# Mutating a minibinder against a TonB C-terminal domain-containing protein

The target is a TonB C-terminal domain-containing protein from a Rikenellaceae bacterium.

Target sequence: MYVYQRYPREAVRDGIQGRVLVDFVIDTKGKVSEVKVSKGVDELLDAEAVRVISSSPDWKPAMMGGKKVKCAMSVYVDFKLEKRK

Starting binder: SNFFFPFFNGFKGFAFFLGGKGGGLSKEMAKEARKELRKYKKEVKRLVRYLRRKLKKDPDAQPEVQKELIQFVKKNDLSFNAFLYLQHLVQNQ

Predicted structure:
Amino acid sequence: MYVYQRYPREAVRDGIQGRVLVDFVIDTKGKVSEVKVSKGVDELLDAEAVRVISSSPDWKPAMMGGKKVKCAMSVYVDFKLEKRK
Amino acid sequence: SNFFFPFFNGFKGFAFFLGGKGGGLSKEMAKEARKELRKYKKEVKRLVRYLRRKLKKDPDAQPEVQKELIQFVKKNDLSFNAFLYLQHLVQNQ
């Protein structure tokens, strides 16, 4: 199941853009956990980035030496407005 | 179980940082991924070549590239190791 990013209407109205850096963990069960903004842009964008990452469906866990392992990840969630003529 | 997000015309996909501290895909995780992907060798080769070309033609295609990688991994019940490894292959020529 895919979770779609929604651009907050207030952020669109106010022209707020940027890249939110979100840290998270894929745990030994393949679940997304420990979601945290490490470099924020704006309260509205940060909240949406966290919502999207936290809503990620489960993965098959990462394996190392035959063992399930935690995997720390960082991703940018981009919010960019298309310019109008 | 995907991280691609087309919502407004201005949406760009996620950029994944491989590995945790120190960056990059660990050699052990890559080894596990290669074991898992062995029976898909031809399919992986075709997929990676195709996605590399797509990114070369249009760097803004990163979200679609991520989507296709995730779809391949989920369709074949592959682990997160396989996803990280394939992403590494596509992004490192």

Every structure and change in binding described here is computed, not measured.

## Mutant 1: F11N and F83I

Binder loop residue F11 becomes a polar asparagine, and F83 in helix 4 an isoleucine. Neither has assignable contacts, because the starting binder cannot be placed reliably on the target. Incorporating both mutations is predicted to leave affinity about the same. The placement stays uncertain, and the starting design remains the incumbent, the best design so far and the parent of the next mutant.

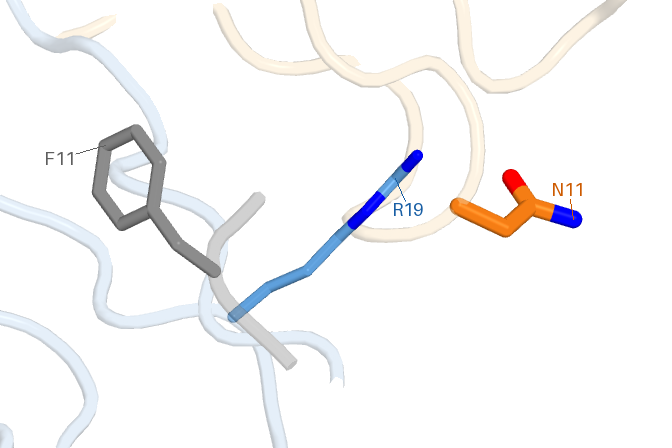
F11N near target R19, with the old binder overlaid on the new model: old side chain gray, new one orange, target residues blue. In every panel, a dashed line is a polar contact in that particular model; the text counts only contacts that most of the models share.

## Mutant 2: F17P

Another loop phenylalanine without assignable contacts becomes proline. This mutant's predicted binding outperforms the incumbent's, so F17P is carried forward. The binder now takes a defined position, with P17 against target M64. Proline restricts the backbone and may steady this glycine-rich loop while offering methionine a nonpolar surface.

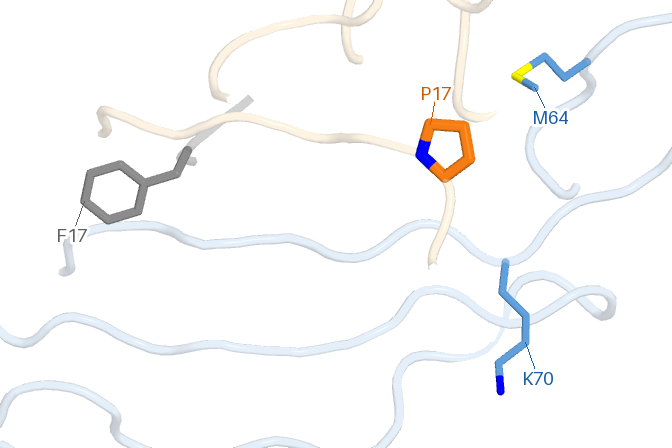
F17P near target M64 and K70, with the old binder overlaid.

## Mutant 3: A15F, D77G and L84M

Binder loop residue A15 rests on target M73, and L84 in helix 4 grazes target C71 and M73. D77, in a binder loop, holds target K60 through a salt bridge and a backbone hydrogen bond. The triple mutant is predicted to bind worse and is dropped. It has no reliable placement. Losing the charge that pairs with K60 is a plausible cause, but the three effects cannot be separated.

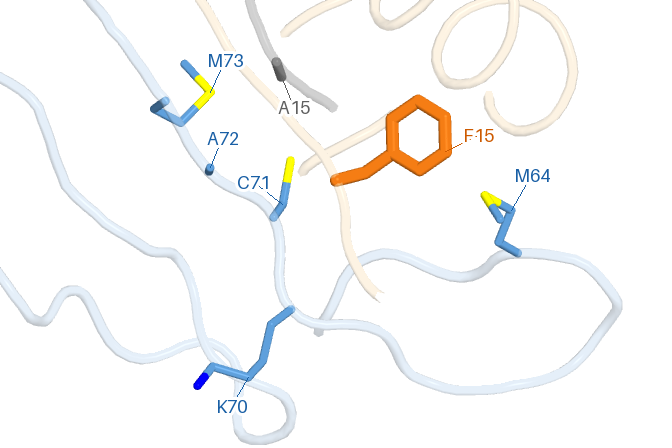
A15F overlaid on the earlier complex, near target M64, K70, C71, A72 and M73.

## Mutant 4: K74F

K74, in binder helix 3, donates a hydrogen bond to the backbone of target D58. With K74F in place, predicted binding rises, making this the new incumbent. F74 lies against target W59, and pairing two aromatic rings may be worth more than an exposed hydrogen bond. The binder also moves: its F11 gains target Y76 and V77, its L18 leaves target V25, and its F14 and F16 lose backbone hydrogen bonds to target S74 and A72.

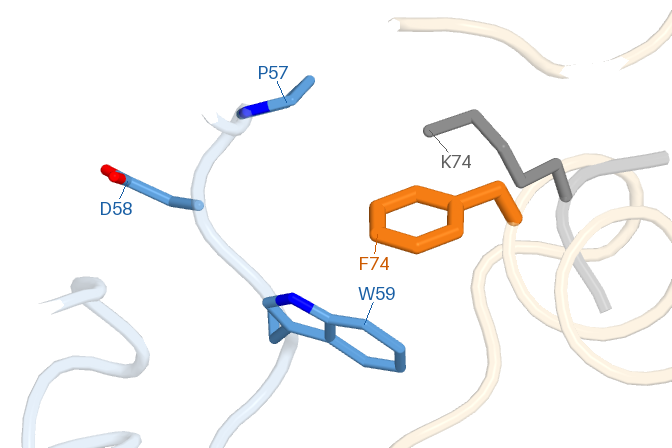
K74F near target P57, D58 and W59, with the old binder overlaid.

## Mutant 5: F74V

The binder ring that meets target W59 shrinks to valine. The prediction is a large impairment, and F74 stays. The mutant no longer settles in a dependable position. Short, branched valine probably cannot reach the target as phenylalanine and lysine do, and it suits a helix less well.

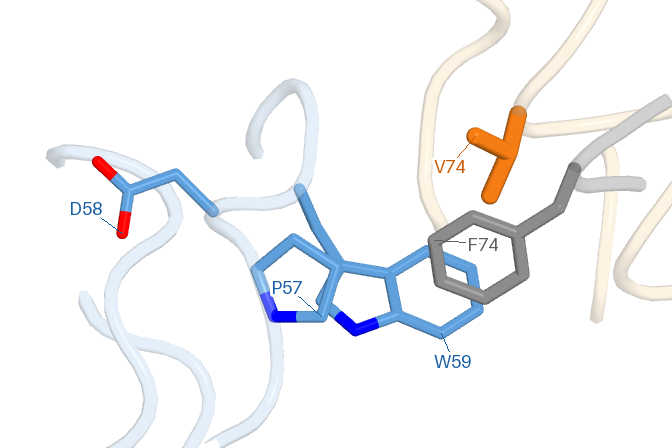
F74V beside target P57, D58 and W59.

## Mutant 6: V73Y and F80W

V73 in binder helix 3 just brushes target W59. F80 in helix 4 sits among target I26, W59, A62, C71 and M73, and shares a backbone hydrogen bond with target K60. The pair is flagged for a large predicted affinity loss and is discarded. No trustworthy arrangement emerges. Enlarging two side chains near W59 may crowd the site, though this mutant alone cannot assign blame.

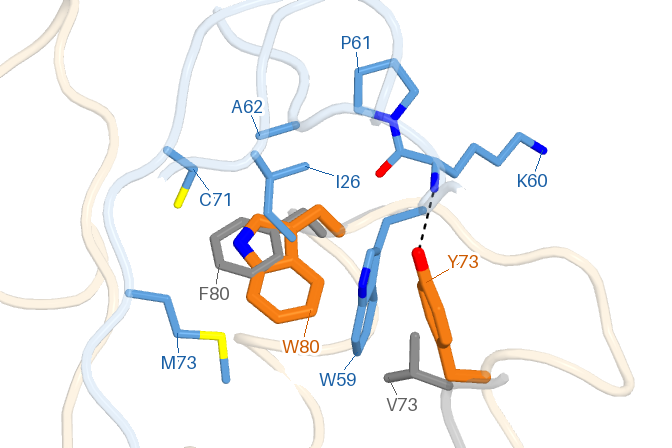
V73Y and F80W with target I26, W59, K60, P61, A62, C71 and M73.

## Mutant 7: F7H

Binder loop residue F7 leans on target S56 and P57. Incorporating F7H is expected to make little difference to affinity, so the incumbent stands. H7 only skims target Q5, and binder F11 leaves target Y76 and V77 as the complex adjusts. These loop contacts appear dispensable.

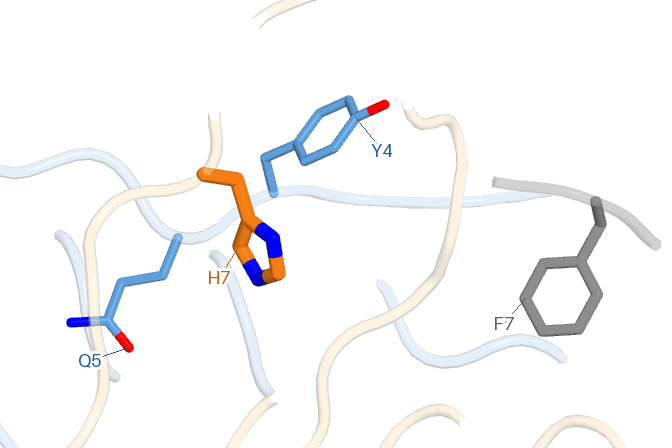
F7H near target Y4 and Q5, with the old binder overlaid.

## Mutant 8: F14V

F14, in the same binder loop, contacts target V75. The mutant's modelled binding parallels the incumbent's, and F14 is retained. V14 lightly touches target A72 and M73. Target S56, Y76 and V77 lose loop contacts, but binder N2, F3 and F11 find target M1, V3 and M73, respectively. The gains may offset the losses.

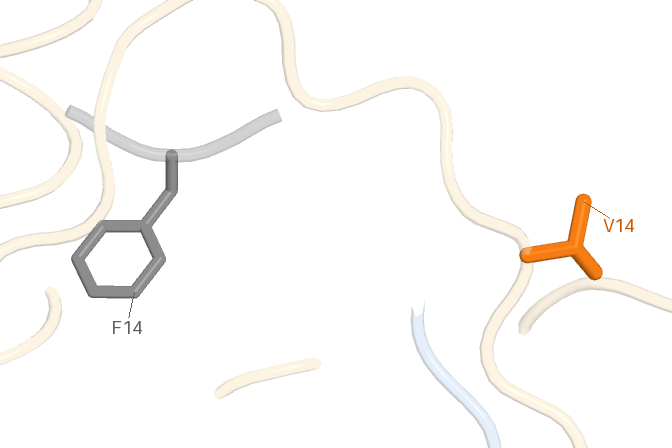
F14V with the old binder overlaid and no target residue close enough to draw.

## Mutant 9: G13W

Binder loop residue G13 has only glancing contact with target R19, Y76 and D78. The tryptophan mutant is predicted to bind about as well and is not kept. W13 reaches target M73, binder F5 replaces F7 on target S56, and binder F11 loses target V77. The added bulk seems to rearrange the loop without anchoring it.

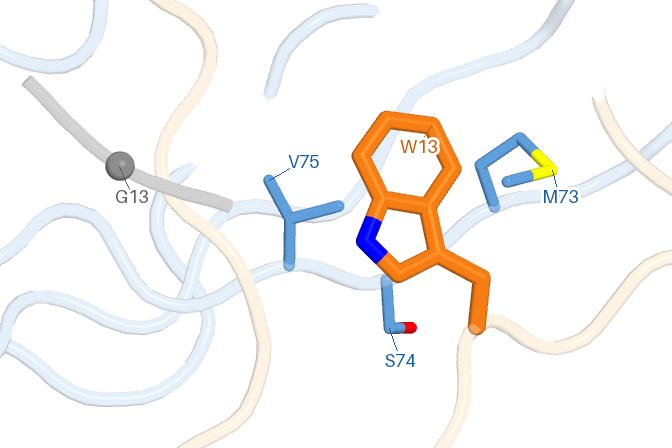
G13W near target M73, S74 and V75, with the old binder overlaid.

## Mutant 10: F16Q

Binder loop residue F16 grazes target M73 and S74. With glutamine in its place, computed binding stays level, and the incumbent is unchanged. Q16 still brushes M73, while binder F5 again takes over target S56 from F7. A ring so lightly engaged probably has little to lose.

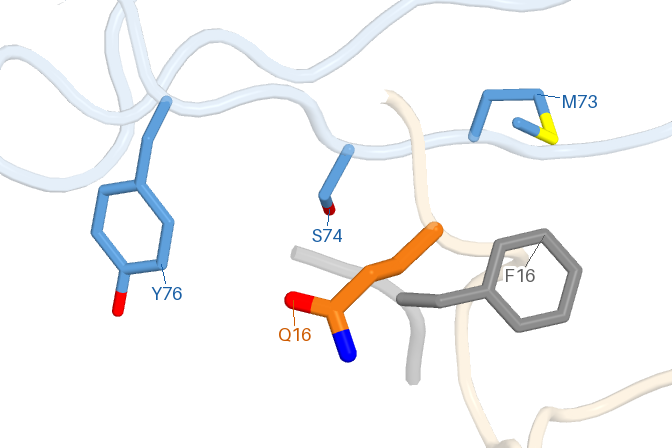
F16Q beside target M73, S74 and Y76.

## Mutant 11: F7E and N81A

Binder F7 contacts target S56 and P57. N81 in helix 4 lies against target A62 and M63 and hydrogen-bonds to the latter's backbone. The prediction is a probable wash, and neither mutation is kept. E7 skims target V77 and D78, and A81 retains only A62. Among other shifts, binder M29 gains target C71, and the salt bridge to target K60 passes from binder D77 to E36, perhaps compensating for the losses.

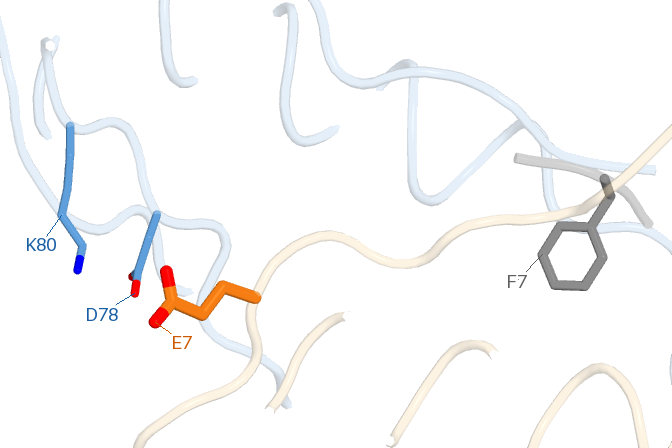
F7E near target D78 and K80, with the old binder overlaid.

## Mutant 12: F80W

Binder F80, nestled among target I26, W59, A62, C71 and M73, now changes alone. The mutation registers as roughly neutral for predicted affinity and is not adopted. W80 keeps those partners and the backbone bond to target K60, and adds target F24 as the binder shifts. Extra bulk is therefore tolerated but unrewarded. By inference, the loss in mutant 6 comes from V73Y, alone or in combination with W80.

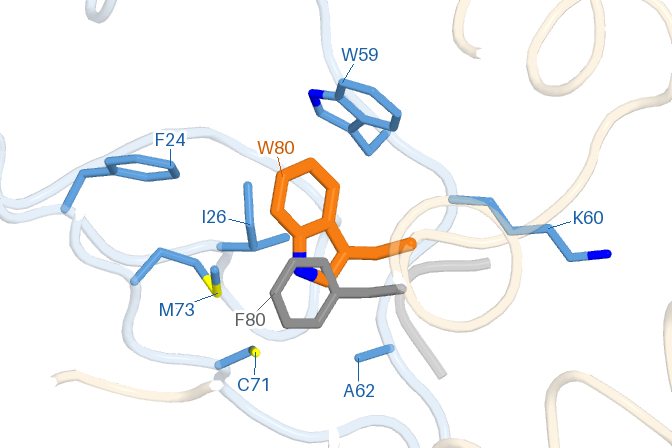
F80W among target F24, I26, W59, K60, A62, C71 and M73.

## Mutant 13: K21D

K21, in a binder loop, makes no lasting contact with the target. Reversing its charge is not expected to alter affinity appreciably, and the incumbent stays. D21 also lacks a partner, which probably explains the indifference, although binder D77 loses its salt bridge to target K60.

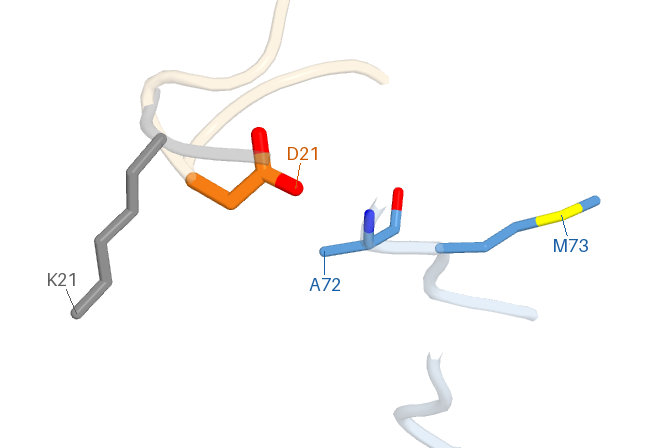
K21D with target A72 and M73.

## Mutant 14: A15R

In the incumbent, binder loop residue A15 rests on target Y76. The arginine mutant's predicted binding roughly matches the incumbent's, so A15 remains. R15 merely brushes target A72 and forms no salt bridge. Loop contacts with target S56, Y76 and V77 disappear, again apparently at little cost.

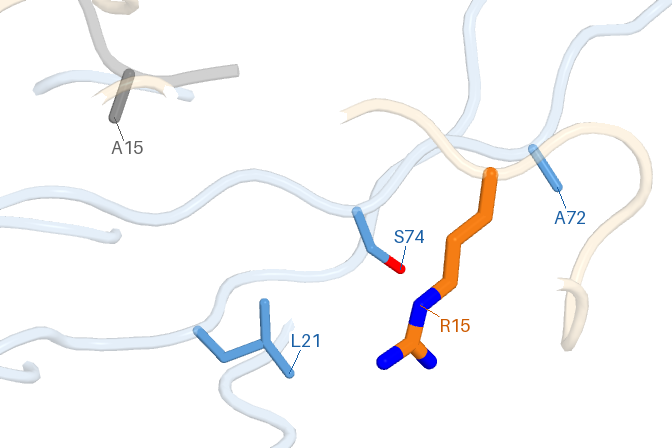
A15R near target L21, A72 and S74, with the old binder overlaid.

## Mutant 15: F7I, V73F and F74Y

Binder F7 meets target S56 and P57, while V73 grazes target W59 and F74 presses against it. The triple mutant is predicted to bind far worse and is rejected. Its position on the target is unresolved. Since position 7 tolerates other substitutions, suspicion falls on helix 3: a ring at 73 may crowd W59, or the new hydroxyl at 74 may fit poorly. Neither is tested alone.

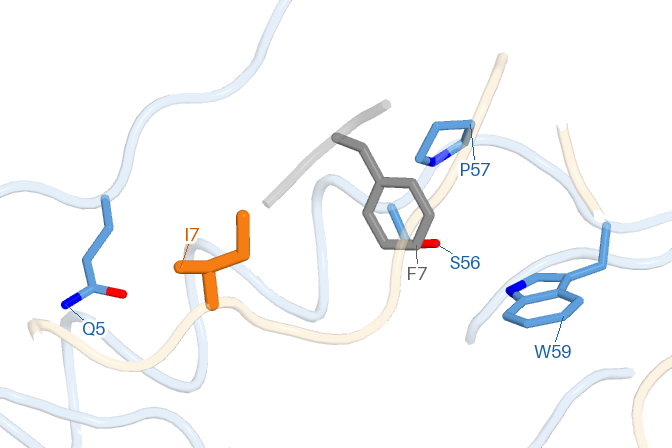
F7I overlaid on the earlier complex, near target Q5, S56, P57 and W59.

## Mutant 16: E28M and F80P

E28 in binder helix 1 lies along target M64. Binder F80 occupies the nonpolar patch around target I26 and W59, with its backbone bonded to target K60. With both mutations in place, predicted binding rises sharply, and this becomes the incumbent.

M28 stays on M64. P80 contacts target I26, W59, P61, A62 and C71, giving up M73 and the backbone bond. The binder repositions, shedding some loop contacts while its E32 hydrogen-bonds to the backbone of target G66, its E36 pairs with target K60, and its D60 backbone bonds to target R19. Compact, rigid proline may let the helices seat better, although the gain belongs to the pair.

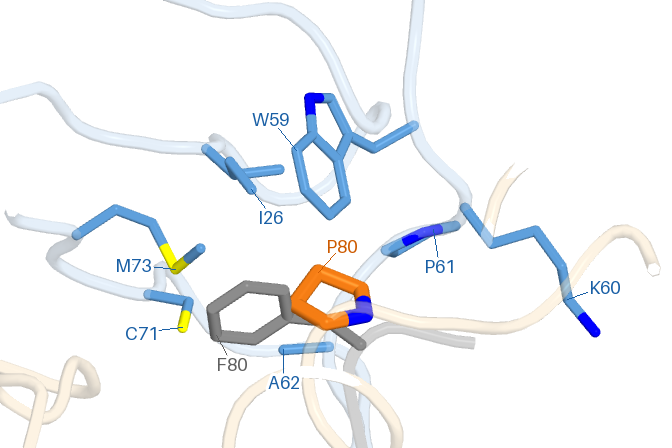
F80P among target I26, W59, K60, P61, A62, C71 and M73.

## Mutant 17: S26E

Binder loop residue S26 is in slight contact with target M64. Glutamate here is a probable wash for predicted binding and is not retained. E26 has no steady partner, so its charge likely faces solvent. Binder I70 picks up target M1 without evident benefit.

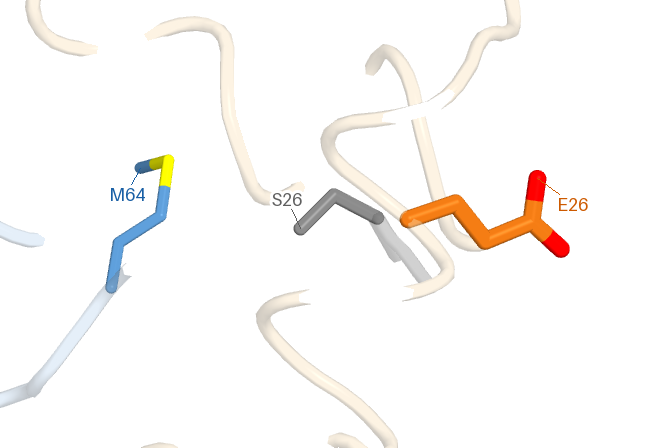
S26E near target M64.

## Mutant 18: F5L, K75I and L84M

Binder loop residue F5 contacts target A72, K75 in helix 3 has no regular partner, and L84 in helix 4 sits on target M73. The set is flagged for a predicted affinity loss and is dropped. L5 and I75 make no stable contacts, M84 moves to target C71, and binder D77 stops packing against target K60. L84M also appears in the unfavorable mutant 3, making it a suspect, though neither mutant isolates it.

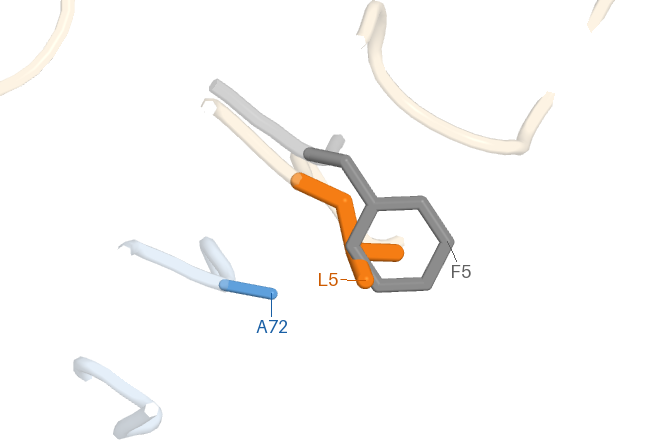
F5L near target A72.

## Mutant 19: F8P, M28E and Q91N

Binder loop residue F8 skims target S74 and V75, and Q91 in helix 4 has no persistent contact. Binder M28, resting on target M64, reverts to glutamate. Incorporating all three mutations is predicted to boost affinity, and they are kept. E28 still lies on M64, while P8 and N91 lack steady partners, so the contacts do not explain the gain. That M28 can be given up suggests F80P drives the improvement in mutant 16.

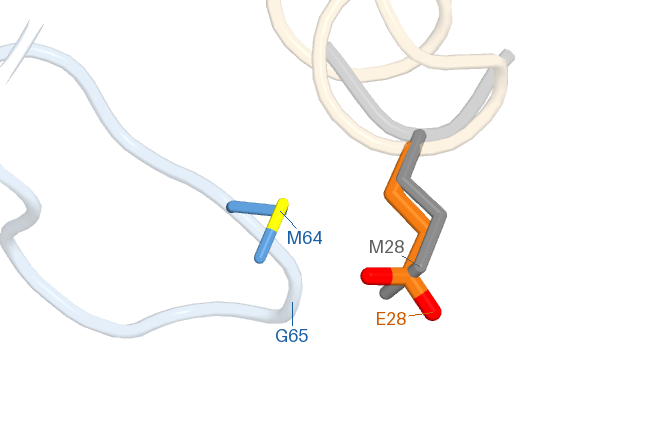
M28E beside target M64 and G65.

## The resulting design

Mutant 19 is the best overall. It carries F8P, F17P, K74F, F80P and Q91N, has a confidently modelled interface, and is predicted to bind far better than the start.

Final binder: SNFFFPFPNGFKGFAFPLGGKGGGLSKEMAKEARKELRKYKKEVKRLVRYLRRKLKKDPDAQPEVQKELIQFVFKNDLSPNAFLYLQHLVNNQ

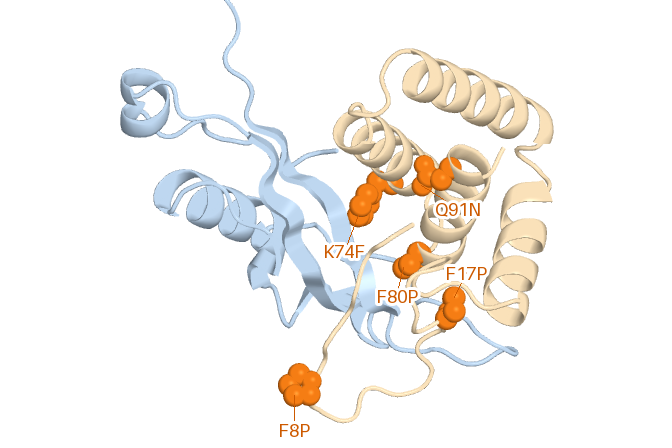
The final complex, with the target pale blue, the binder pale orange and side chains that differ from the start as orange spheres.

## What this target wants from a binder

The predictions favor well-fitted nonpolar contact around target W59. Phenylalanine at binder position 74 has the clearest support, beating both lysine and valine. Beside it, the best design keeps a small valine at 73 and places proline at 80, against target I26, W59, P61, A62 and C71. Binder I70 extends this surface to target V75, and binder F83 and L84 cover target M73.

Polar contacts surround this core, though none is tested alone. Binder E36 and D77 engage target K60, while binder E32, Q66 and N81 hydrogen-bond to the target backbone. Proline at binder position 17 helps predicted binding when introduced, yet is not among the final contacts.

The predictions argue against shrinking position 74 to valine and, less certainly, against aromatic rings at 73, methionine at 84 and glycine at 77. The substitutions tried singly at binder positions 7, 13 to 16, 21 and 26 change little, so the favored place to spend design effort is the fit of helices 3 and 4 around target W59.